Editing a nanobody against human TRAV36/DV7

The target is human T cell receptor alpha variable 36/delta variable 7: EDKVVQSPLSLVVHEGDTVTLNCSYEVTNFRSLLWYKQEKKAPTFLFMLTSSGIEKKSGRLSSILDKKELFSILNITATQTGDSAIYLCAVE

The starting nanobody, numbered sequentially like the target and not by an antibody scheme: QLQLVESGGGLVQAGGSLRLSCTASGSTDFMGWFRQGPGKEREFVAYIDTEDGEPYYADSVKGRFTISRDNAKNTLYLQMNSLKSEDTAVYYCAAIYRGHGIRLVWGKGTRVTVSS

A model of the two together, with the target as the first chain:
């Protein structure tokens, strides 16, 4: 049975901290994983990941995918109040 | 299983227009368009909430592209005007839906080539 599980479900941090979010998956025919930030009902897209080990960066955000252990991590460094949001992963 | 069927790609001159369509086989929380240019990673173009959400656009296409949806037909449209050579890409329809977790499905893509 397919599963996609995120952790932590919620987190409170101080400005300047580094935050690490995890998405674990077990899905048939994995192809890609998308991290996004939920605004209203529509997402703001952050990273699309298809390959293991390659770190993607955009400003203070970065992400990696591990296809052997079936997870992805989203990192947010030097957190600011504007980073407060719901972060979600969608798996193909 | 949710499926996306795309159409509308083709060859068009710079300054021209093209309309892409994507029909979903079932309910979605969100539908949008991404594109992948030669030698580049797939990038966001536009999206819209399927419940009548506000459209959102990448900065590179604001004012030139219009996304819309026909909820009765489960069909997403992308009207592309004032096309530029840098818009040349394979355009992918994407949908996010609830299944076992939050799931993403892609169409096969439709090629848009903008000639100068």
């Amino acid at each position: 049975e397919d599963k996609v599980v995120q952790s932590p479900l919620s987190l409170v941090v101080h400005e300047g901290d580094t935050v690490t979010l995890n998405c674990s998956y077990e899905v048939t025919n994995f192809r890609s994983l998308l991290w996004y930030k939920q605004e209203k009902k529509a997402p703001t897209f952050l990273f699309m990941l298809t390959s293991s080990g390659i770190e993607k960066k955009s400003g203070r955000l970065s992400s990696i995918l591990d296809k052997k252990e079936l997870f992805s991590i989203l990192n947010i460094t030097a957190t600011q109040t504007g980073d407060s949001a719901i972060y979600l992963c969608a798996v193909e | 299983q949710l499926q996306l069927v795309e159409s509308g790609g083709g060859l068009v001159q710079a300054g021209g227009s093209l309309r892409l369509s994507c029909t979903a086989s079932g309910s979605t929380d969100f539908m949008g368009w991404f594109r992948q240019g030669p030698g580049k990673e797939r990038e966001f173009v536009a999206y819209i909430d399927t419940e009548d959400g506000e459209p959102y656009y990448a900065d590179s296409v604001k004012g030139r592209f219009t996304i819309s949806r026909d909820n009765a037909k489960n069909t997403l449209y992308l009207q592309m005007n004032s096309l530029k050579s840098e818009d040349t890409a394979v355009y992918y329809c994407a949908a996010i839906y609830r299944g076992h977790g939050i799931r993403l499905v892609w169409g096969k893509g439709t090629r848009v080539t903008v000639s100068s």

All the structures and changes in binding described here are computed predictions, with nothing measured.

The first design makes the binder edits F30Y and R103M. F30 rests against target P43, while R103 forms a salt bridge with target D2, touches V27 and hydrogen bonds to the V91 backbone. The pair is predicted to bind more weakly, so the starting sequence remains the incumbent. No reliable pose emerges. Methionine cannot make the salt bridge, which is a plausible cost, though F30Y may share the blame.

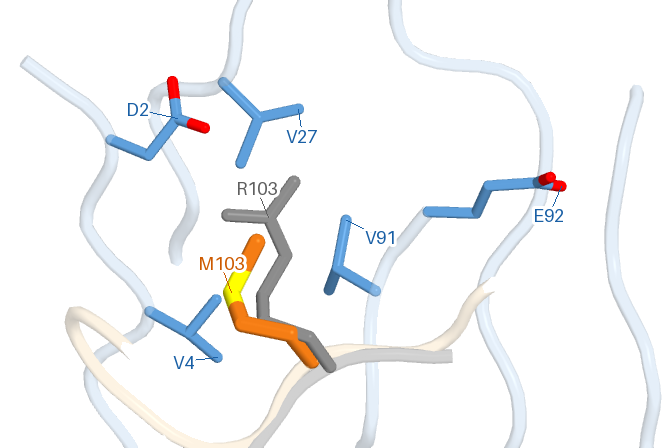
R103M near target D2, V27 and V91, with the old side chain gray, the new one orange and target residues blue. Throughout, dashed lines are the polar contacts of just the one model drawn; the text counts only contacts that most of the models share.

Next come I96K and L104F. Binder I96 touches target Y36, and L104 lies against target L34, A90 and E92 while pairing its backbone with that of V91. This design comes out behind in the prediction. Its placement is uncertain, but a new charge and a bulkier ring could each fit this largely nonpolar patch poorly.

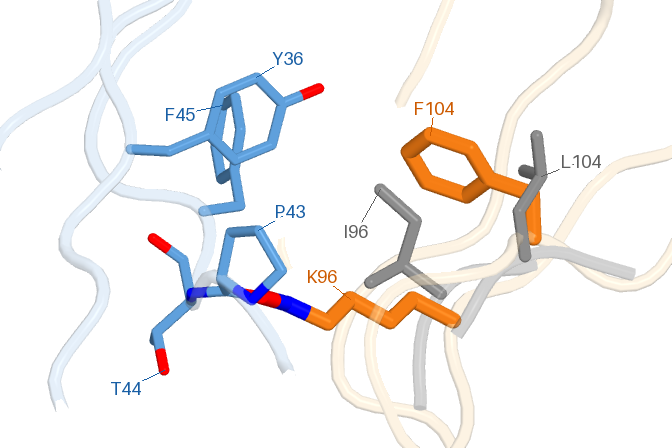
L104F and I96K near target Y36, P43, T44 and F45, with the old binder overlaid on the new pose.

F30Y is then paired with I102V. F30 contacts target P43, and I102 sits against target Y36, L88 and A90, with a backbone hydrogen bond to V91. By the score, the result is inferior to the incumbent. Without a dependable structure, the added hydroxyl and the shortened side chain both remain suspects.

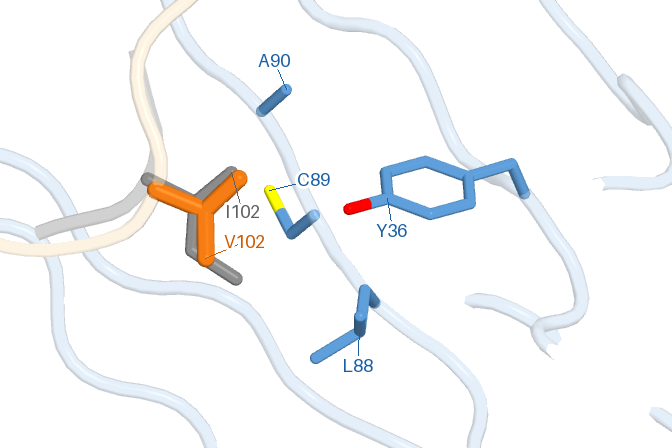
I102V beside target Y36, L88, C89 and A90.

Another design combines E51S, H100Y and I102A. Binder E51 has no stable contact, H100 hydrogen bonds to target E1 and touches D2, and I102 covers target Y36, L88 and A90. Predicted binding weakens. The pose is unresolved, although alanine would presumably give up much of isoleucine's packing.

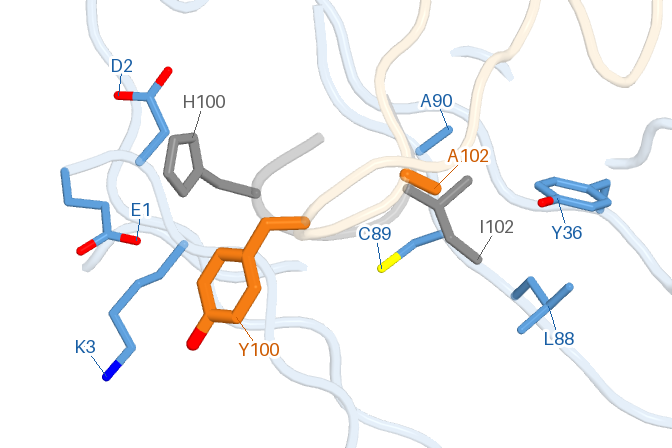
I102A and H100Y with target E1, D2, Y36, L88 and A90.

E54S with I102Y changes a binder glutamate that has no regular partner, along with that same isoleucine on target Y36, L88 and A90. The prediction puts it behind the incumbent. Tyrosine may be too large for the site, but there is no trustworthy pose to confirm that.

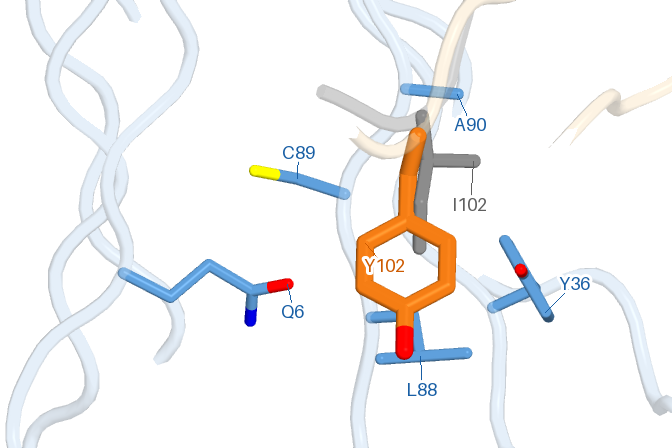
I102Y near target Q6, Y36, L88 and A90.

The next edits are E54S, H100S and I102P. E54 holds no steady contact, H100 meets target E1 and D2, and I102 adds a backbone bond with target V91 to its packing. This design is inferior by the score, and its binding geometry is unclear. Proline lacks a backbone NH and restricts the chain's shape, which might matter here, depending on its neighbours.

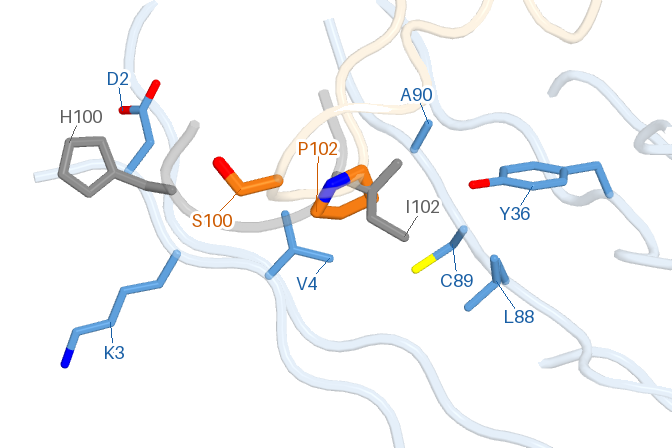
I102P and H100S with target D2, K3, Y36, L88 and A90.

H100Y, G101V and I102P rewrite consecutive binder residues. Between H100, on target E1 and D2, and I102, on Y36, L88 and A90, G101 only grazes target V4. The design comes out about level in the prediction, and the incumbent stays. Again the pose is unreliable. Proline at 102 evidently does not always bring a net loss, perhaps because valine at 101 compensates.

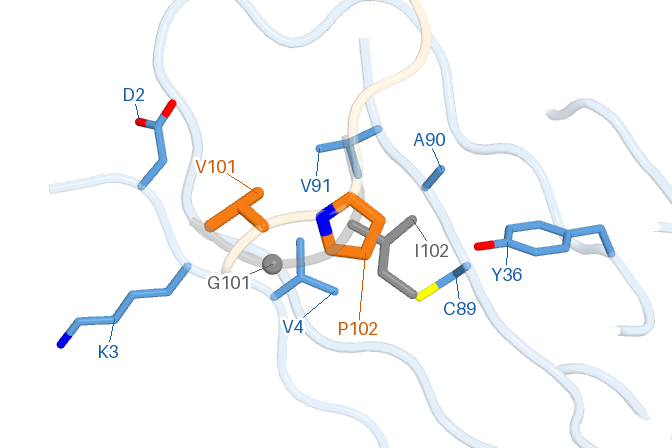
I102P and G101V near target K3, V4, A90 and V91.

E54D and H100Y alter the unpartnered binder glutamate and the histidine bonded to target E1. Predicted binding is essentially unchanged, and neither edit is kept. Y100 only brushes target D2, K3 and V4, while binder D52 gains a salt bridge with target K41 and I96 reaches target A90. The bond to E1 may be dispensable, or these gains may offset its loss.

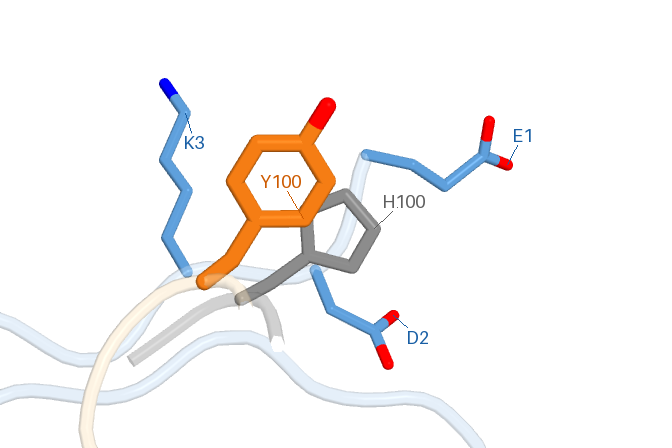
H100Y beside target E1, D2 and K3.

E54Y and R103V come next. E54 has no lasting contact, whereas R103 engages target D2, V27 and the V91 backbone. This one falls behind in the prediction, with no well-defined pose. Both designs that replace R103 have lost, which suggests its salt bridge is useful, although neither changes it alone.

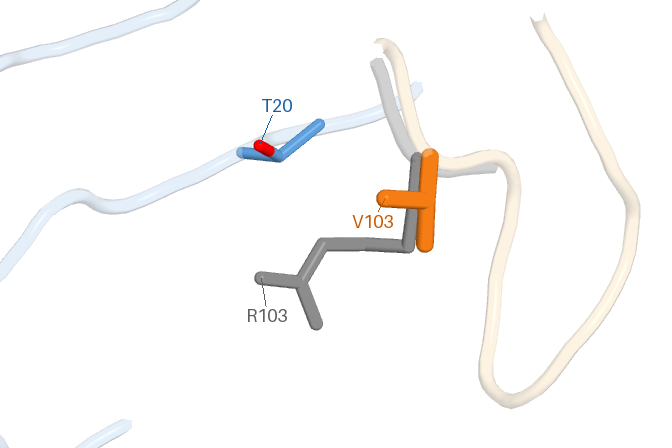
R103V near target T20, with the old binder overlaid on the new pose.

The following design carries Y47M and G101V. Binder Y47 lies on target A42, P43 and F45 and hydrogen bonds to the P43 backbone, while G101 scarcely reaches target V4. It is predicted to bind more tightly and becomes the incumbent. M47 retains P43 and F45 without the hydrogen bond, and V101 now packs against target K3 and V4. Nearby contacts shift too, with binder I96 gaining target F45 and I102 leaving target Y36. Valine probably supplies surface that glycine lacked, and flexible methionine may suit the nonpolar patch, but their contributions cannot be separated.

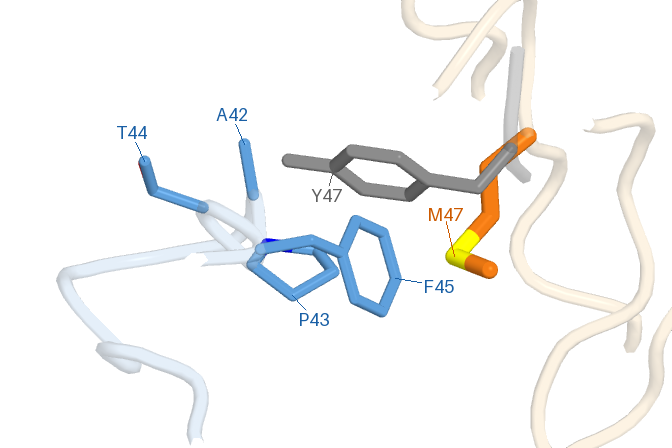
Y47M against target A42, P43, T44 and F45.

On that background, M47D and I96D replace the methionine on target P43 and F45 and the isoleucine on Y36 and F45. The design comes out far behind in the prediction. No convincing pose is found. The likely trouble is that carboxylates must shed water to approach these rings, which offer no positive charge in return.

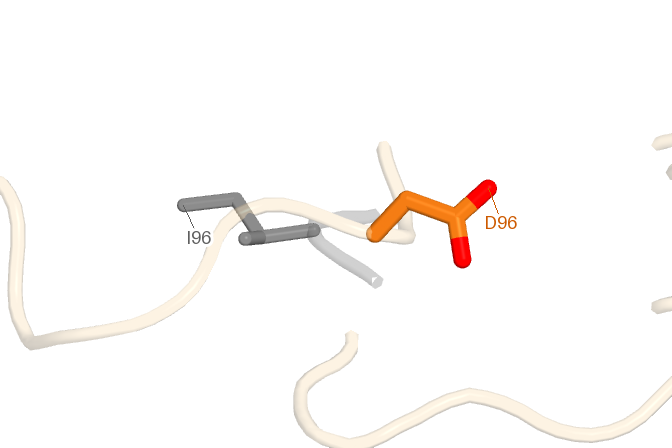
I96D with the old binder overlaid on the new pose and no target residue near enough to draw.

D52S and E54S swap two binder acids for serines. D52 makes only glancing contact with target K41, and E54 has no consistent partner. The result is superior by the score, so both edits carry forward. S52 still just skims K41, but S54 settles against target A42, binder Y56 moves from A42 to target T44, and H100 bonds to target E1. Smaller, neutral side chains may let this binder loop fit the target more closely.

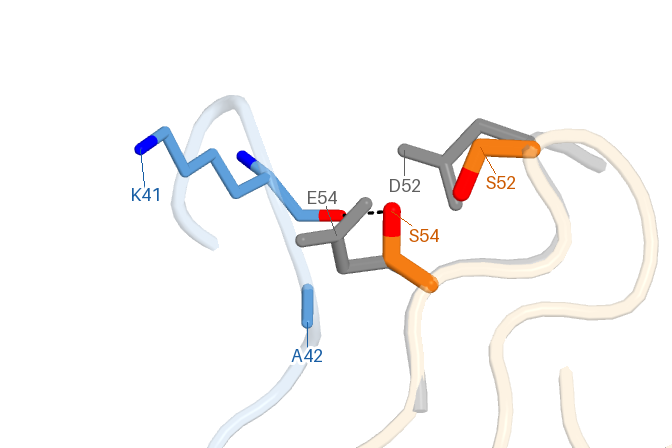
E54S and D52S near target K41 and A42, with the old binder overlaid on the new pose.

Then come F30L, R98L and I102N. In the incumbent, F30 touches target Y36 and P43, R98 grazes L88, and I102 rests on L88 and A90 with its backbone bonded to V91. Predicted binding is much tighter, making this the new incumbent. L30 keeps the same partners, and L98 only brushes target Y36. N102 retains A90 and the V91 bond and adds a hydrogen bond to the target C89 backbone. Elsewhere, binder F34 gains target L34 and M48, S52 bonds to the target K41 backbone, and H100 lets go of target E1. An amide satisfying exposed backbone is an attractive explanation, though the other two edits may contribute.

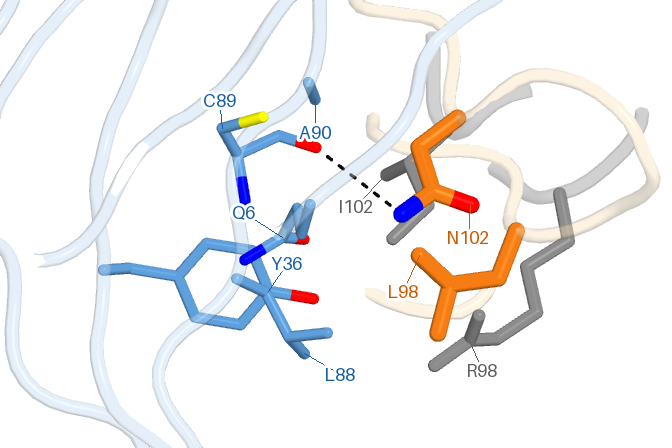
I102N and R98L with target Q6, Y36, L88, C89 and A90.

M47Y and N102P change the methionine now lying along target P43, T44 and F45 and the asparagine bonded to target C89 and V91. By the score this is far inferior, and its pose is uncertain. Proline cannot reproduce asparagine's side-chain hydrogen bond, and restoring tyrosine may also undo an earlier gain.

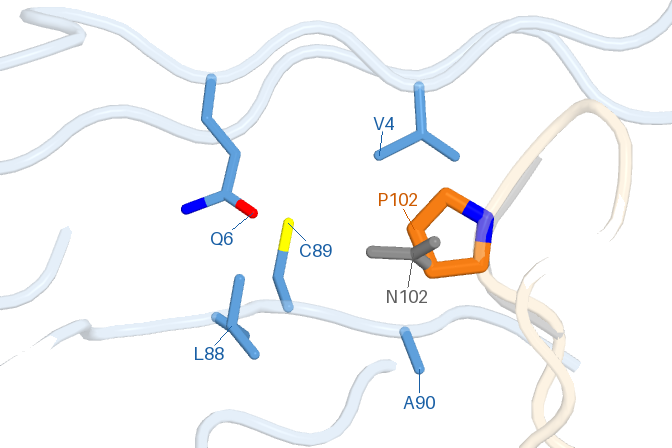
N102P near target V4, Q6, L88, C89 and A90.

L30Y, E51S and N102A are tried together. L30 contacts target Y36 and P43, E51 now has a salt bridge with target K41, and N102 bonds to target C89 and V91. The design is predicted to bind far more weakly. Y30 keeps its packing and adds a hydrogen bond to target Q38, but S51 has no steady contact. A102 holds A90 and the V91 backbone bond while losing C89. The missing C89 bond and K41 salt bridge are both plausible causes.

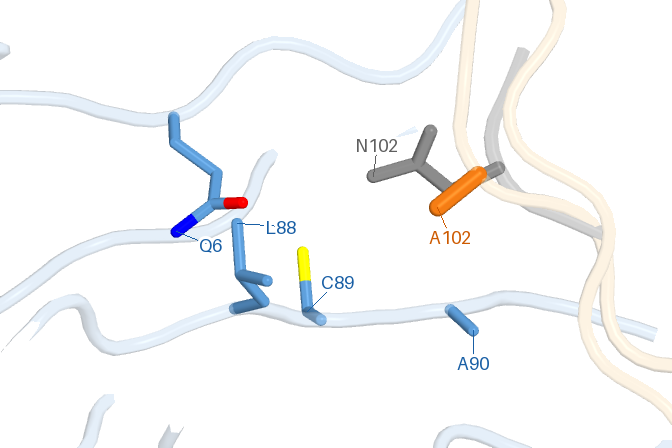
N102A beside target Q6, L88, C89 and A90.

Y56M and H100Y replace a binder tyrosine on target P43, T44 and F45 and a histidine that hardly reaches D2 and V4. The prediction is roughly a tie, so the incumbent stands. M56 keeps T44 and F45, Y100 stays peripheral, and binder W106 gains a hydrogen bond to target S32. The salt bridge from binder E51 to target K41 disappears without a clear penalty, hinting that it is not essential.

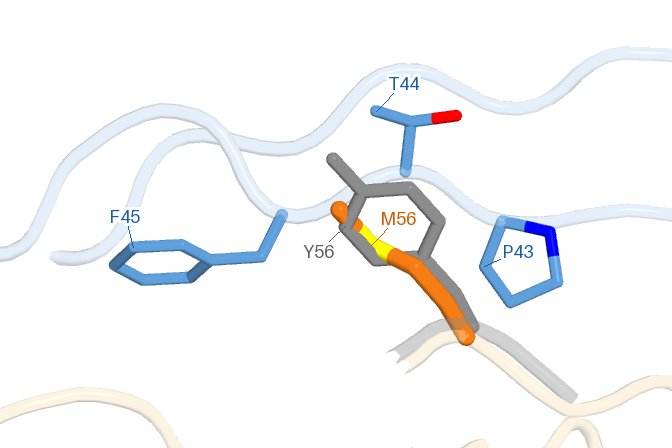
Y56M against target P43, T44 and F45.

L30F with N102A changes the leucine on target Y36 and P43 and the asparagine at target C89, A90 and V91. It lands far behind in the prediction. F30 keeps both partners and adds target Q38, while A102 again loses the C89 bond. Binder F34 also loses target L34 and M48, and M47 loses target F45. The two N102A designs point toward the C89 bond, but both also put a ring at binder position 30, which could itself disturb the packing.

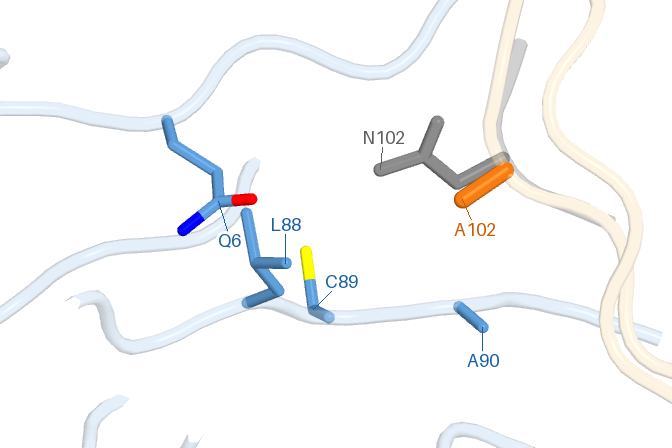
N102A with target Q6, L88, C89 and A90.

The best design overall, far ahead of the start in the prediction, carries F30L, Y47M, D52S, E54S, R98L, G101V and I102N: QLQLVESGGGLVQAGGSLRLSCTASGSTDLMGWFRQGPGKEREFVAMIDTESGSPYYADSVKGRFTISRDNAKNTLYLQMNSLKSEDTAVYYCAAIYLGHVNRLVWGKGTRVTVSS

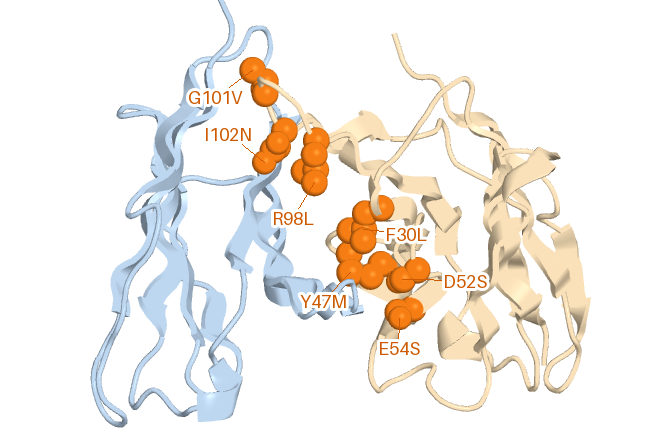
The whole final complex, with the target pale blue, the binder pale orange and side chains that differ from the start as orange spheres.

The predictions favor a binder whose residues 102 and 104 pair their backbones with target V91. The preferred combination has asparagine at 102 to reach the target C89 backbone, valine at 101 against target D2, K3 and V4, and arginine at 103 for the salt bridge with D2. Binder position 100 looks more tolerant, accepting histidine or tyrosine.

They also favor nonpolar side chains over target L34, Y36, P43, F45, M48 and A90, supplied by binder L30, M47, I96 and L104 together with F34, F44 and W106. Those three aromatics are never edited, nor is binder E41 with its salt bridge to target K56, so their value is inferred from contacts alone. Near target K41 and A42, small neutral residues at binder 52 and 54 are preferred as a pair.

The changes to avoid, judging from designs that each carry several edits, are charges at binder 47 or 96, removal of R103, and giving up N102, particularly alongside an aromatic ring at 30 or 47.